Fitting a helical minibinder to a late embryogenesis abundant protein

A binder for this site has to cover exposed hydrophobic side chains while accommodating the charged groups right beside them. The target, a late embryogenesis abundant protein from Rikenellaceae, presents leucines, a proline and a tyrosine among arginines and an aspartate. Shielding the greasy groups from water is generally favorable, but burying a charge without a partner is costly.

The target sequence is: MRKFLLYLLLLAAAVSATSCRRAVEKAQRNIRFEGIEKIERQGLTGAEMVVRVMNNTGYKLQLGMAEIDIDYAGGRVGTIVLREPVEVPRRTTGSFRTLWRVKISDPLALYVLLRKVEAGDLSQIGVAYALEGRGGPAPVKISHDRMPLSEFLNTFGLTLQDVKNQLK

The starting design is a helical minibinder of 84 residues: LSKEDVEDFFRMMDELADEAENEEDFEELLEMAESFVKKFLRRLEEEGGENAEEIARFLIREYERFRRMVREKMERVRRRERRR

The two are predicted to dock like this:
Amino acid sequence: MRKFLLYLLLLAAAVSATSCRRAVEKAQRNIRFEGIEKIERQGLTGAEMVVRVMNNTGYKLQLGMAEIDIDYAGGRVGTIVLREPVEVPRRTTGSFRTLWRVKISDPLALYVLLRKVEAGDLSQIGVAYALEGRGGPAPVKISHDRMPLSEFLNTFGLTLQDVKNQLK
Amino acid sequence: LSKEDVEDFFRMMDELADEAENEEDFEELLEMAESFVKKFLRRLEEEGGENAEEIARFLIREYERFRRMVREKMERVRRRERRR
């Protein structure tokens, strides 16, 4: 089963939020993550994720760095990192190819995590993330400390079933 | 932890080895398998149990089988590179 690495990639959702209050309010109206069309493994530790993004602003969006940390029972399982910068042109809604690399710190913990996910038990899985990029000329940094996987999914408007459907 | 867990892990590792394309990939797989084995044995020692020794022996047998298979695949890659 090649699904094991792909579970970690579910968590690579793009977020249009910014650190400035005004920018956050504007971004919510005009920048939207609209879903994941495809997740596909690329070699041993690589993955492609095709995401839909709406950029209804007059400036391009650039994602230069992204890191998603996955923990199980308080220990680090692995890290998913963006391989190449991503750009979303101004006034563009569409599908964007994103490339990721998975670094595994604890293969036993990964195995246990994957069995829990297959059984529907997400209770001990934690996620932290950091994103860096630009909206036009403005630098943007977004990060969040470890949160439960269920809270992470809710933050991006996803359910456990959405995750399972993408991994069929 | 059980024999089924060992079987499941190495089945996954075998699938990954079939997809590996270069020596670097195989080296990563060997490192991953070694890490799994060390952590699994530590967990068995901490938990104990009636079957811990049997499971540990099975784990080592599967690990040695996996290592041999990967080293054979690595040698095939090395032979192709020498012929270029």

Every structure and every effect on binding described here comes from computation, with no experiment behind it. Each variant is made from the running best and ranked against it.

In the starting model, the binder's first helix holds target Tyr111 with Asp5 and Asp8. Its second helix lays Met32, Ser35, Phe36 and Lys39 over the target's Asp106, Pro107 and Leu108, where a loop runs into a helix. Binder Leu16, Asp25 and Leu29 gather around Leu44, on another target loop.

What does leucine in place of the binder's Phe36 do? The variant ranks far lower, and no reliable bound arrangement is predicted. From the second helix, Phe36 rests against target Pro107 and Leu108. Leucine is also hydrophobic, so the loss suggests that this spot needs the size or flat face of the ring, a common partner for proline.

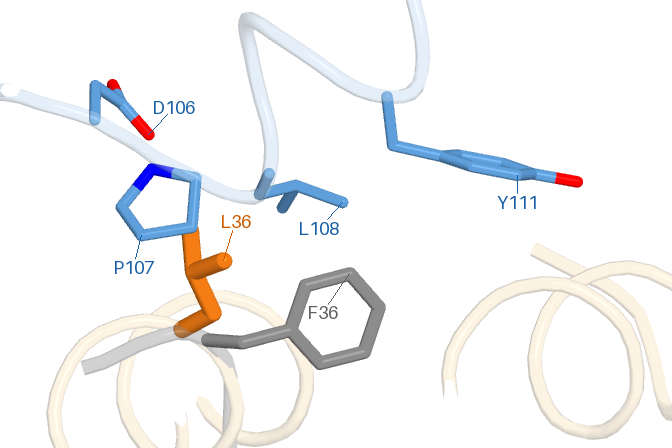
Leucine in place of Phe36, laid onto the earlier pose near target Asp106, Pro107, Leu108 and Tyr111, with the old side chain gray, the new one orange and target residues blue. Here and below, any dashes link polar atoms that lie close in one sampled model; only those that persist from model to model count as bonds in the text.

How does methionine in place of Ala20 fare? It ranks higher and becomes the running best. Alanine, in a binder loop, has no steady contact with the target, whereas methionine reaches target Gly43 and Leu44. The long, flexible side chain probably helps by covering more of that exposed loop. Other contacts shift too: binder Met12 gains Tyr111 and Met32 gains Leu44, while Leu16 and Asp25 lose their packing against Leu44.

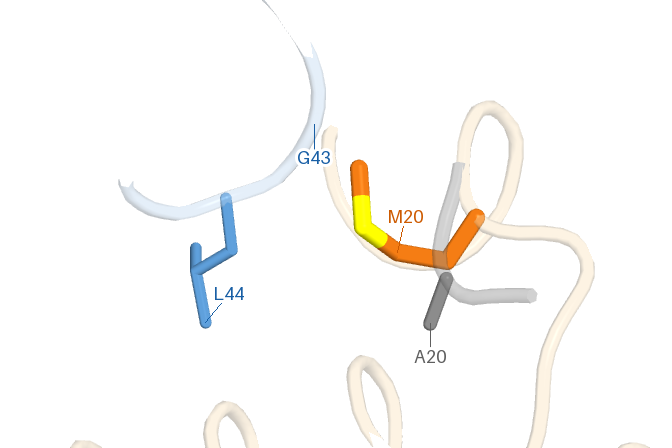
Methionine in place of Ala20, with target Gly43 and Leu44.

What about alanine in place of Val37, in the binder's second helix? The ranking is about the same, and the mutation is not kept. Neither side chain steadily touches the target, even though the position is next door to Phe36.

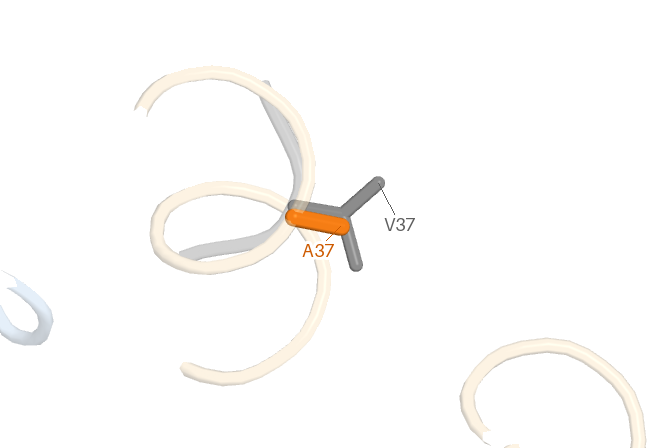
Alanine in place of Val37, with no target residue close enough to draw.

What happens with lysines in place of both Asp25 and Arg43? This variant ranks far lower, with no dependable model of the complex. Both positions are on the second helix at the rim of the interface, where Asp25 grazes target Gly43 and Leu44, and Arg43 grazes Leu108. Reversing the charge at position 25 might be unwelcome at a site bearing arginines, but the two mutations cannot be separated.

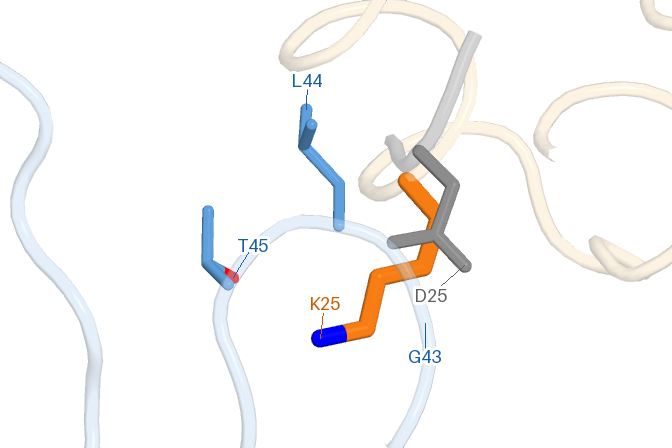
Lysine in place of Asp25, with target Gly43, Leu44 and Thr45.

How does the binder respond to tyrosine in place of Lys39? It ranks far lower, and its placement on the target becomes uncertain. Lysine lies against target Asp106 and Leu108, offering a positive tip to the first and a hydrocarbon stem to the second. A neutral, rigid ring probably suits that mixed surface poorly.

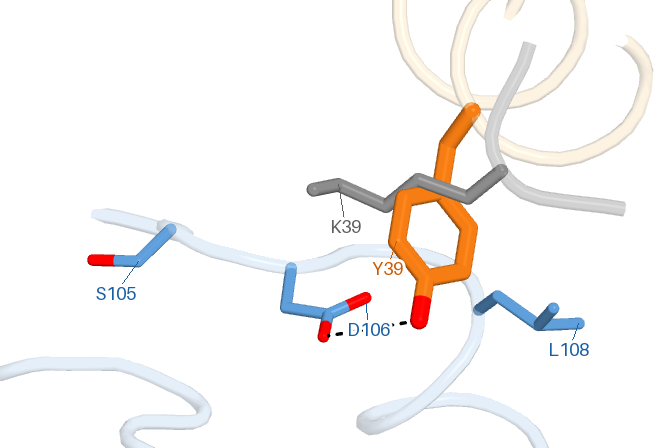
Tyrosine in place of Lys39, with target Ser105, Asp106 and Leu108.

What comes of methionines in place of Asp5 and Phe9, in the first helix? The pair ranks lower. Met5 still touches target Tyr111 but lacks the aspartate's hydrogen bond to it, and position 9 moves its contact from Tyr111 to Pro107. Binder Arg43 gains Leu108, while Met20 loses Gly43 and Phe36 loses Tyr111. A looser hold on the tyrosine is a plausible cause, and either mutation could contribute.

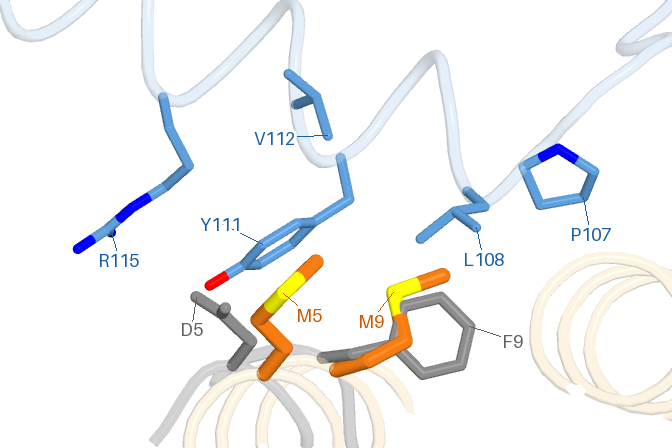
Methionines in place of Asp5 and Phe9, with target Pro107, Leu108, Tyr111, Val112 and Arg115.

And aspartate in place of Ser35, together with tyrosine in place of Phe40? The result ranks far lower and yields no convincing complex. In the running best, these second-helix residues sit by the hydrophobic patch, Ser35 against target Pro107 and Phe40 just brushing Leu108. Both mutations add polarity where shedding water may be costly, though neither is tested alone.

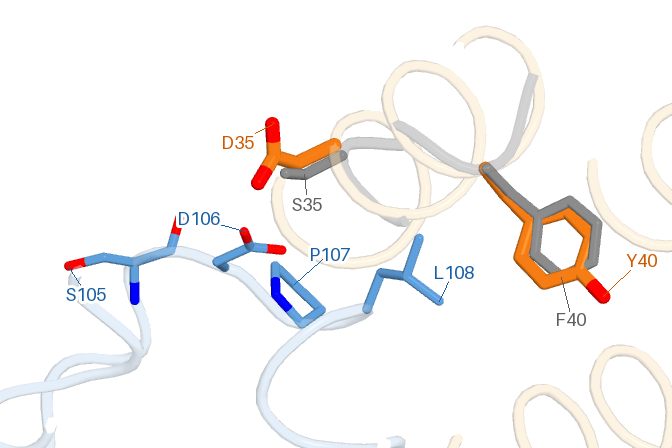
Aspartate in place of Ser35 and tyrosine in place of Phe40, with target Ser105 through Leu108.

Does alanine in place of Glu81 make a difference? The rank holds about level, and the running best stays. This position on the binder's third helix makes no steady target contact with either side chain.

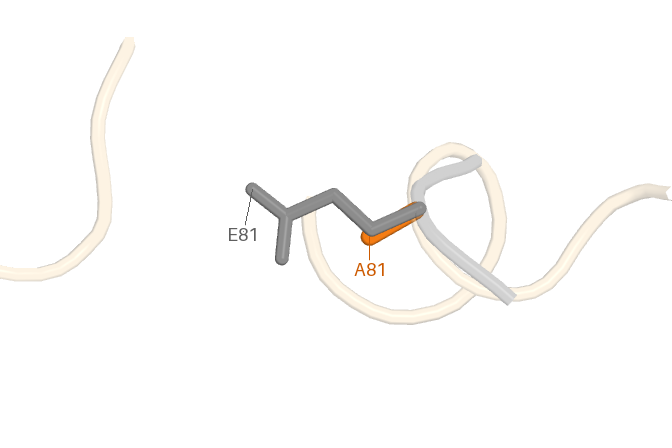
Alanine in place of Glu81, with no target residue near enough to show.

What does alanine in place of Asp5 do on its own? It ranks lower. Alanine still touches target Tyr111, but the hydrogen bond disappears, as does the contact between binder Phe36 and that tyrosine. The variant carrying Met5 loses the same two interactions, which suggests that nonpolar contact here cannot stand in for a carboxylate accepting a hydrogen bond.

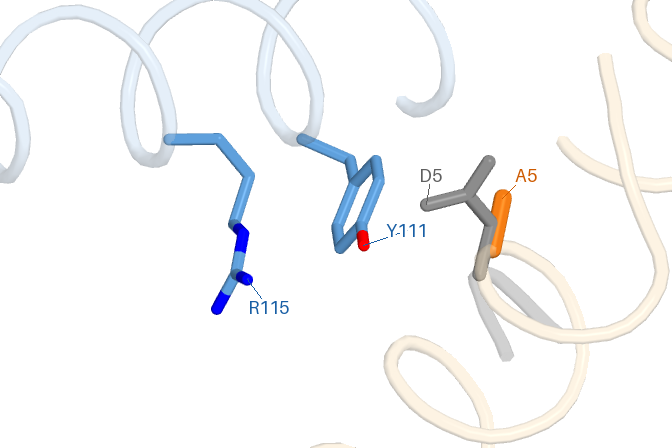
Alanine in place of Asp5, with target Tyr111 and Arg115.

How do phenylalanine in place of Asp5 and tryptophan in place of Lys39 fare together? They rank far lower, leaving no trustworthy bound structure. The variant gives up both the group that hydrogen bonds to target Tyr111 and the positive charge beside Asp106. Each change resembles an earlier setback, but their shares in this one are unknown.

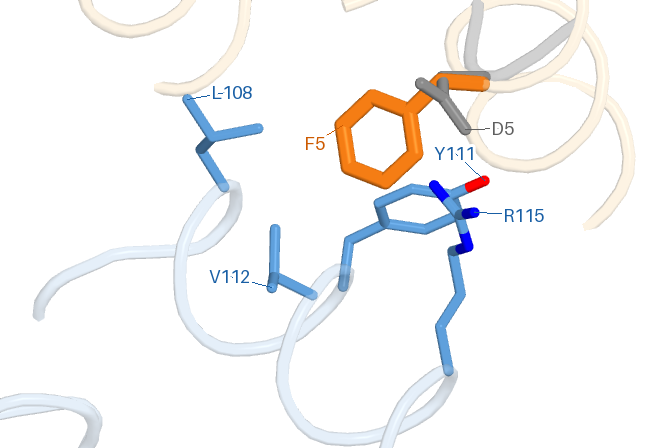
Phenylalanine in place of Asp5, laid onto the earlier pose near target Leu108, Tyr111, Val112 and Arg115.

What about methionine in place of Leu29, in the second helix? This ranks higher and joins Met20 in the running best. Both side chains lie against target Leu44, so the contacts alone do not explain the gain. Unbranched methionine may simply settle around the leucine more easily.

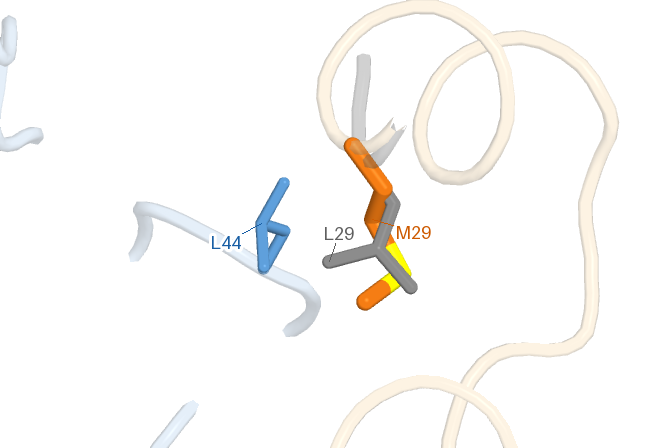
Methionine in place of Leu29, with target Leu44.

What follows from isoleucine in place of Met32 and arginine in place of Lys39? The variant ranks higher, and both mutations are carried forward. Arg39 keeps the lysine's contacts with target Asp106 and Leu108, and adds a salt bridge to Asp106 and a hydrogen bond to the backbone of Ser105. Ile32 stays against target Ile104 and Pro107 but lets go of Leu44, which binder Leu16 regains.

Arginine's broad, charged tip can serve several polar partners at once, which would fit the poor showing of variants with aromatic rings here. Still, isoleucine arrives with it, so the credit belongs to the pair.

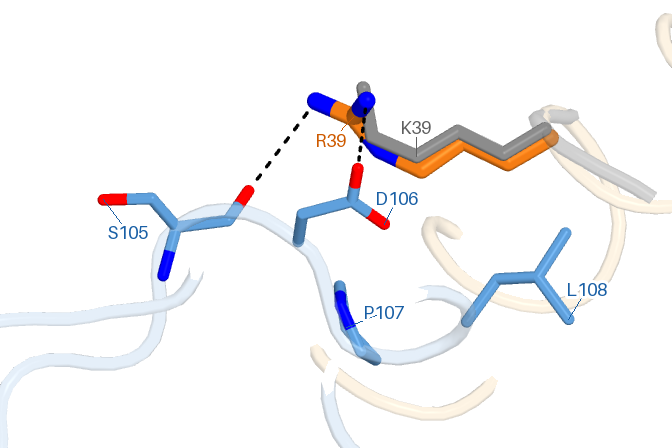
Arginine in place of Lys39, with target Ser105, Asp106, Pro107 and Leu108.

Do aspartate in place of Glu50 and alanine in place of Arg83 move the ranking? It is essentially unchanged, and neither is kept. Position 50 lies in a binder loop and position 83 in the third helix, both without steady target contact before or after.

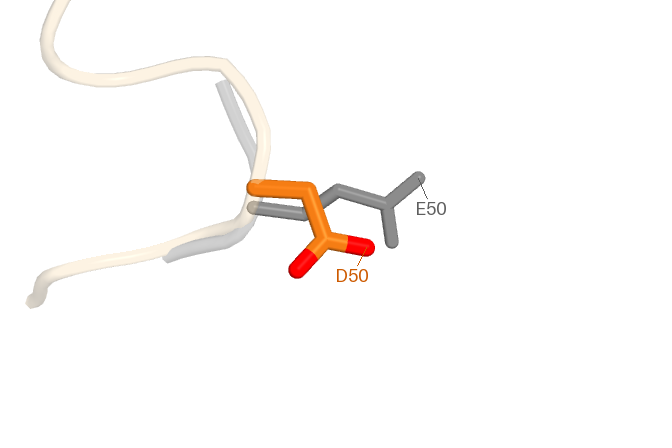
Aspartate in place of Glu50, with no target residue within drawing range.

What is the effect of tyrosine in place of Leu1 with leucine in place of Phe9? The design ranks far lower and cannot be placed reliably on the target. Leu1, at the binder's tip, rests on target Leu108, while Phe9 only skims Tyr111. Tyrosine may fit poorly, or Phe9 may help support the binder's helices. Both variants that replace Phe9 lose ground, but each carries a second mutation.

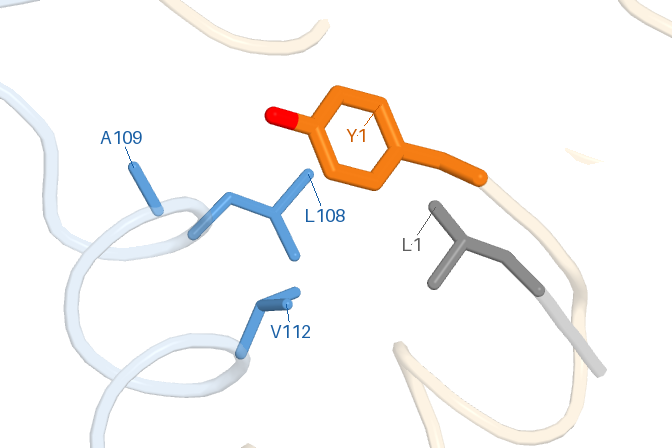
Tyrosine in place of Leu1, with target Leu108, Ala109 and Val112.

How about proline in place of Glu53, along with alanine in place of Glu81? The variant ranks about level with the running best, which is retained. Neither third-helix position has a steady target contact in either form. Proline often disrupts helices, but may be tolerated here because it falls near the start of one.

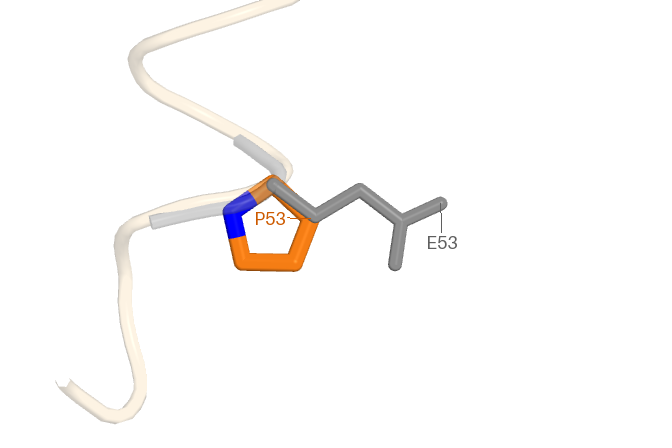
Proline in place of Glu53, with no target residue close enough to appear.

And isoleucine in place of Met12, again with proline in place of Glu53? There is no appreciable change in rank, and neither is adopted. Although Met12 in the first helix touches the target in earlier models, it has no steady contact in the running best. Neither isoleucine nor the proline makes one.

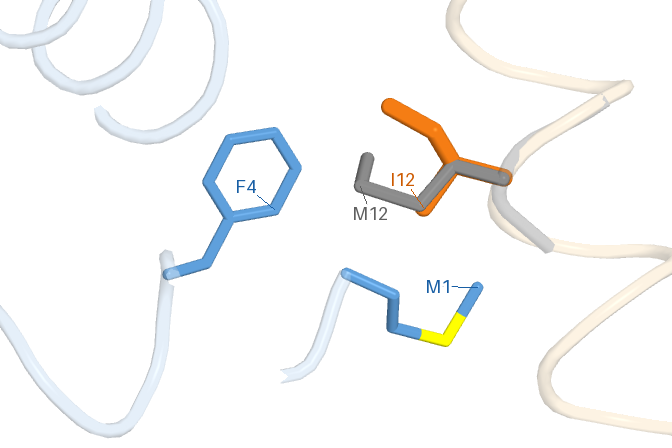
Isoleucine in place of Met12, with target Met1 and Phe4.

The best design overall carries Met20, Met29, Ile32 and Arg39. It ranks far higher than the start, and its interface is predicted with confidence.

Its sequence is: LSKEDVEDFFRMMDELADEMENEEDFEEMLEIAESFVKRFLRRLEEEGGENAEEIARFLIREYERFRRMVREKMERVRRRERRR

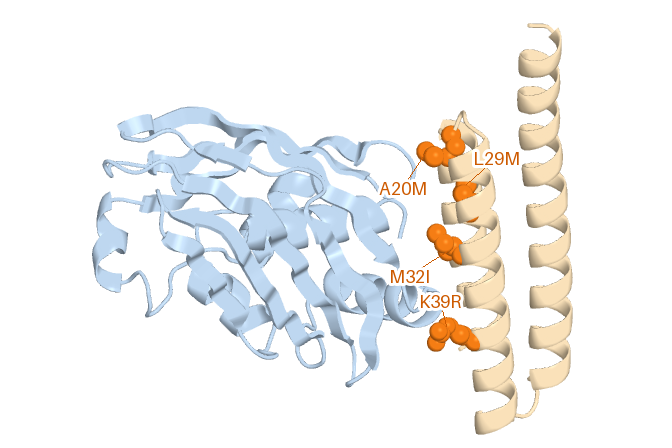
The final complex, with the target pale blue, the binder pale orange and side chains that differ from the start as orange spheres.

The predictions favor a binder that covers two hydrophobic patches. Around target Leu44, they prefer flexible methionines at binder positions 20 and 29, alongside Leu16. Over target Ile104, Pro107 and Leu108, they favor the aromatic ring of Phe36, accompanied in the best design by hydrophobic Ile32 and Leu1 and a small, neutral Ser35.

Around those patches, the models favor matched polar partners. Binder Asp5 and Asp8 hydrogen bond to target Tyr111, and a long, positive side chain at position 39, arginine in the best design, meets Ser105 and Asp106. Binder Asp5, Glu19 and Glu28 form salt bridges with target Arg115, Arg41 and Arg101, respectively.

The predictions argue against shrinking Phe36 to leucine, making position 5 nonpolar or putting an aromatic ring at position 39. Paired mutations also counsel caution about lysines at 25 and 43, added polarity at 35 and 40, and replacing Leu1 and Phe9. The mutations that neither make nor break a target contact leave predicted binding about where it is.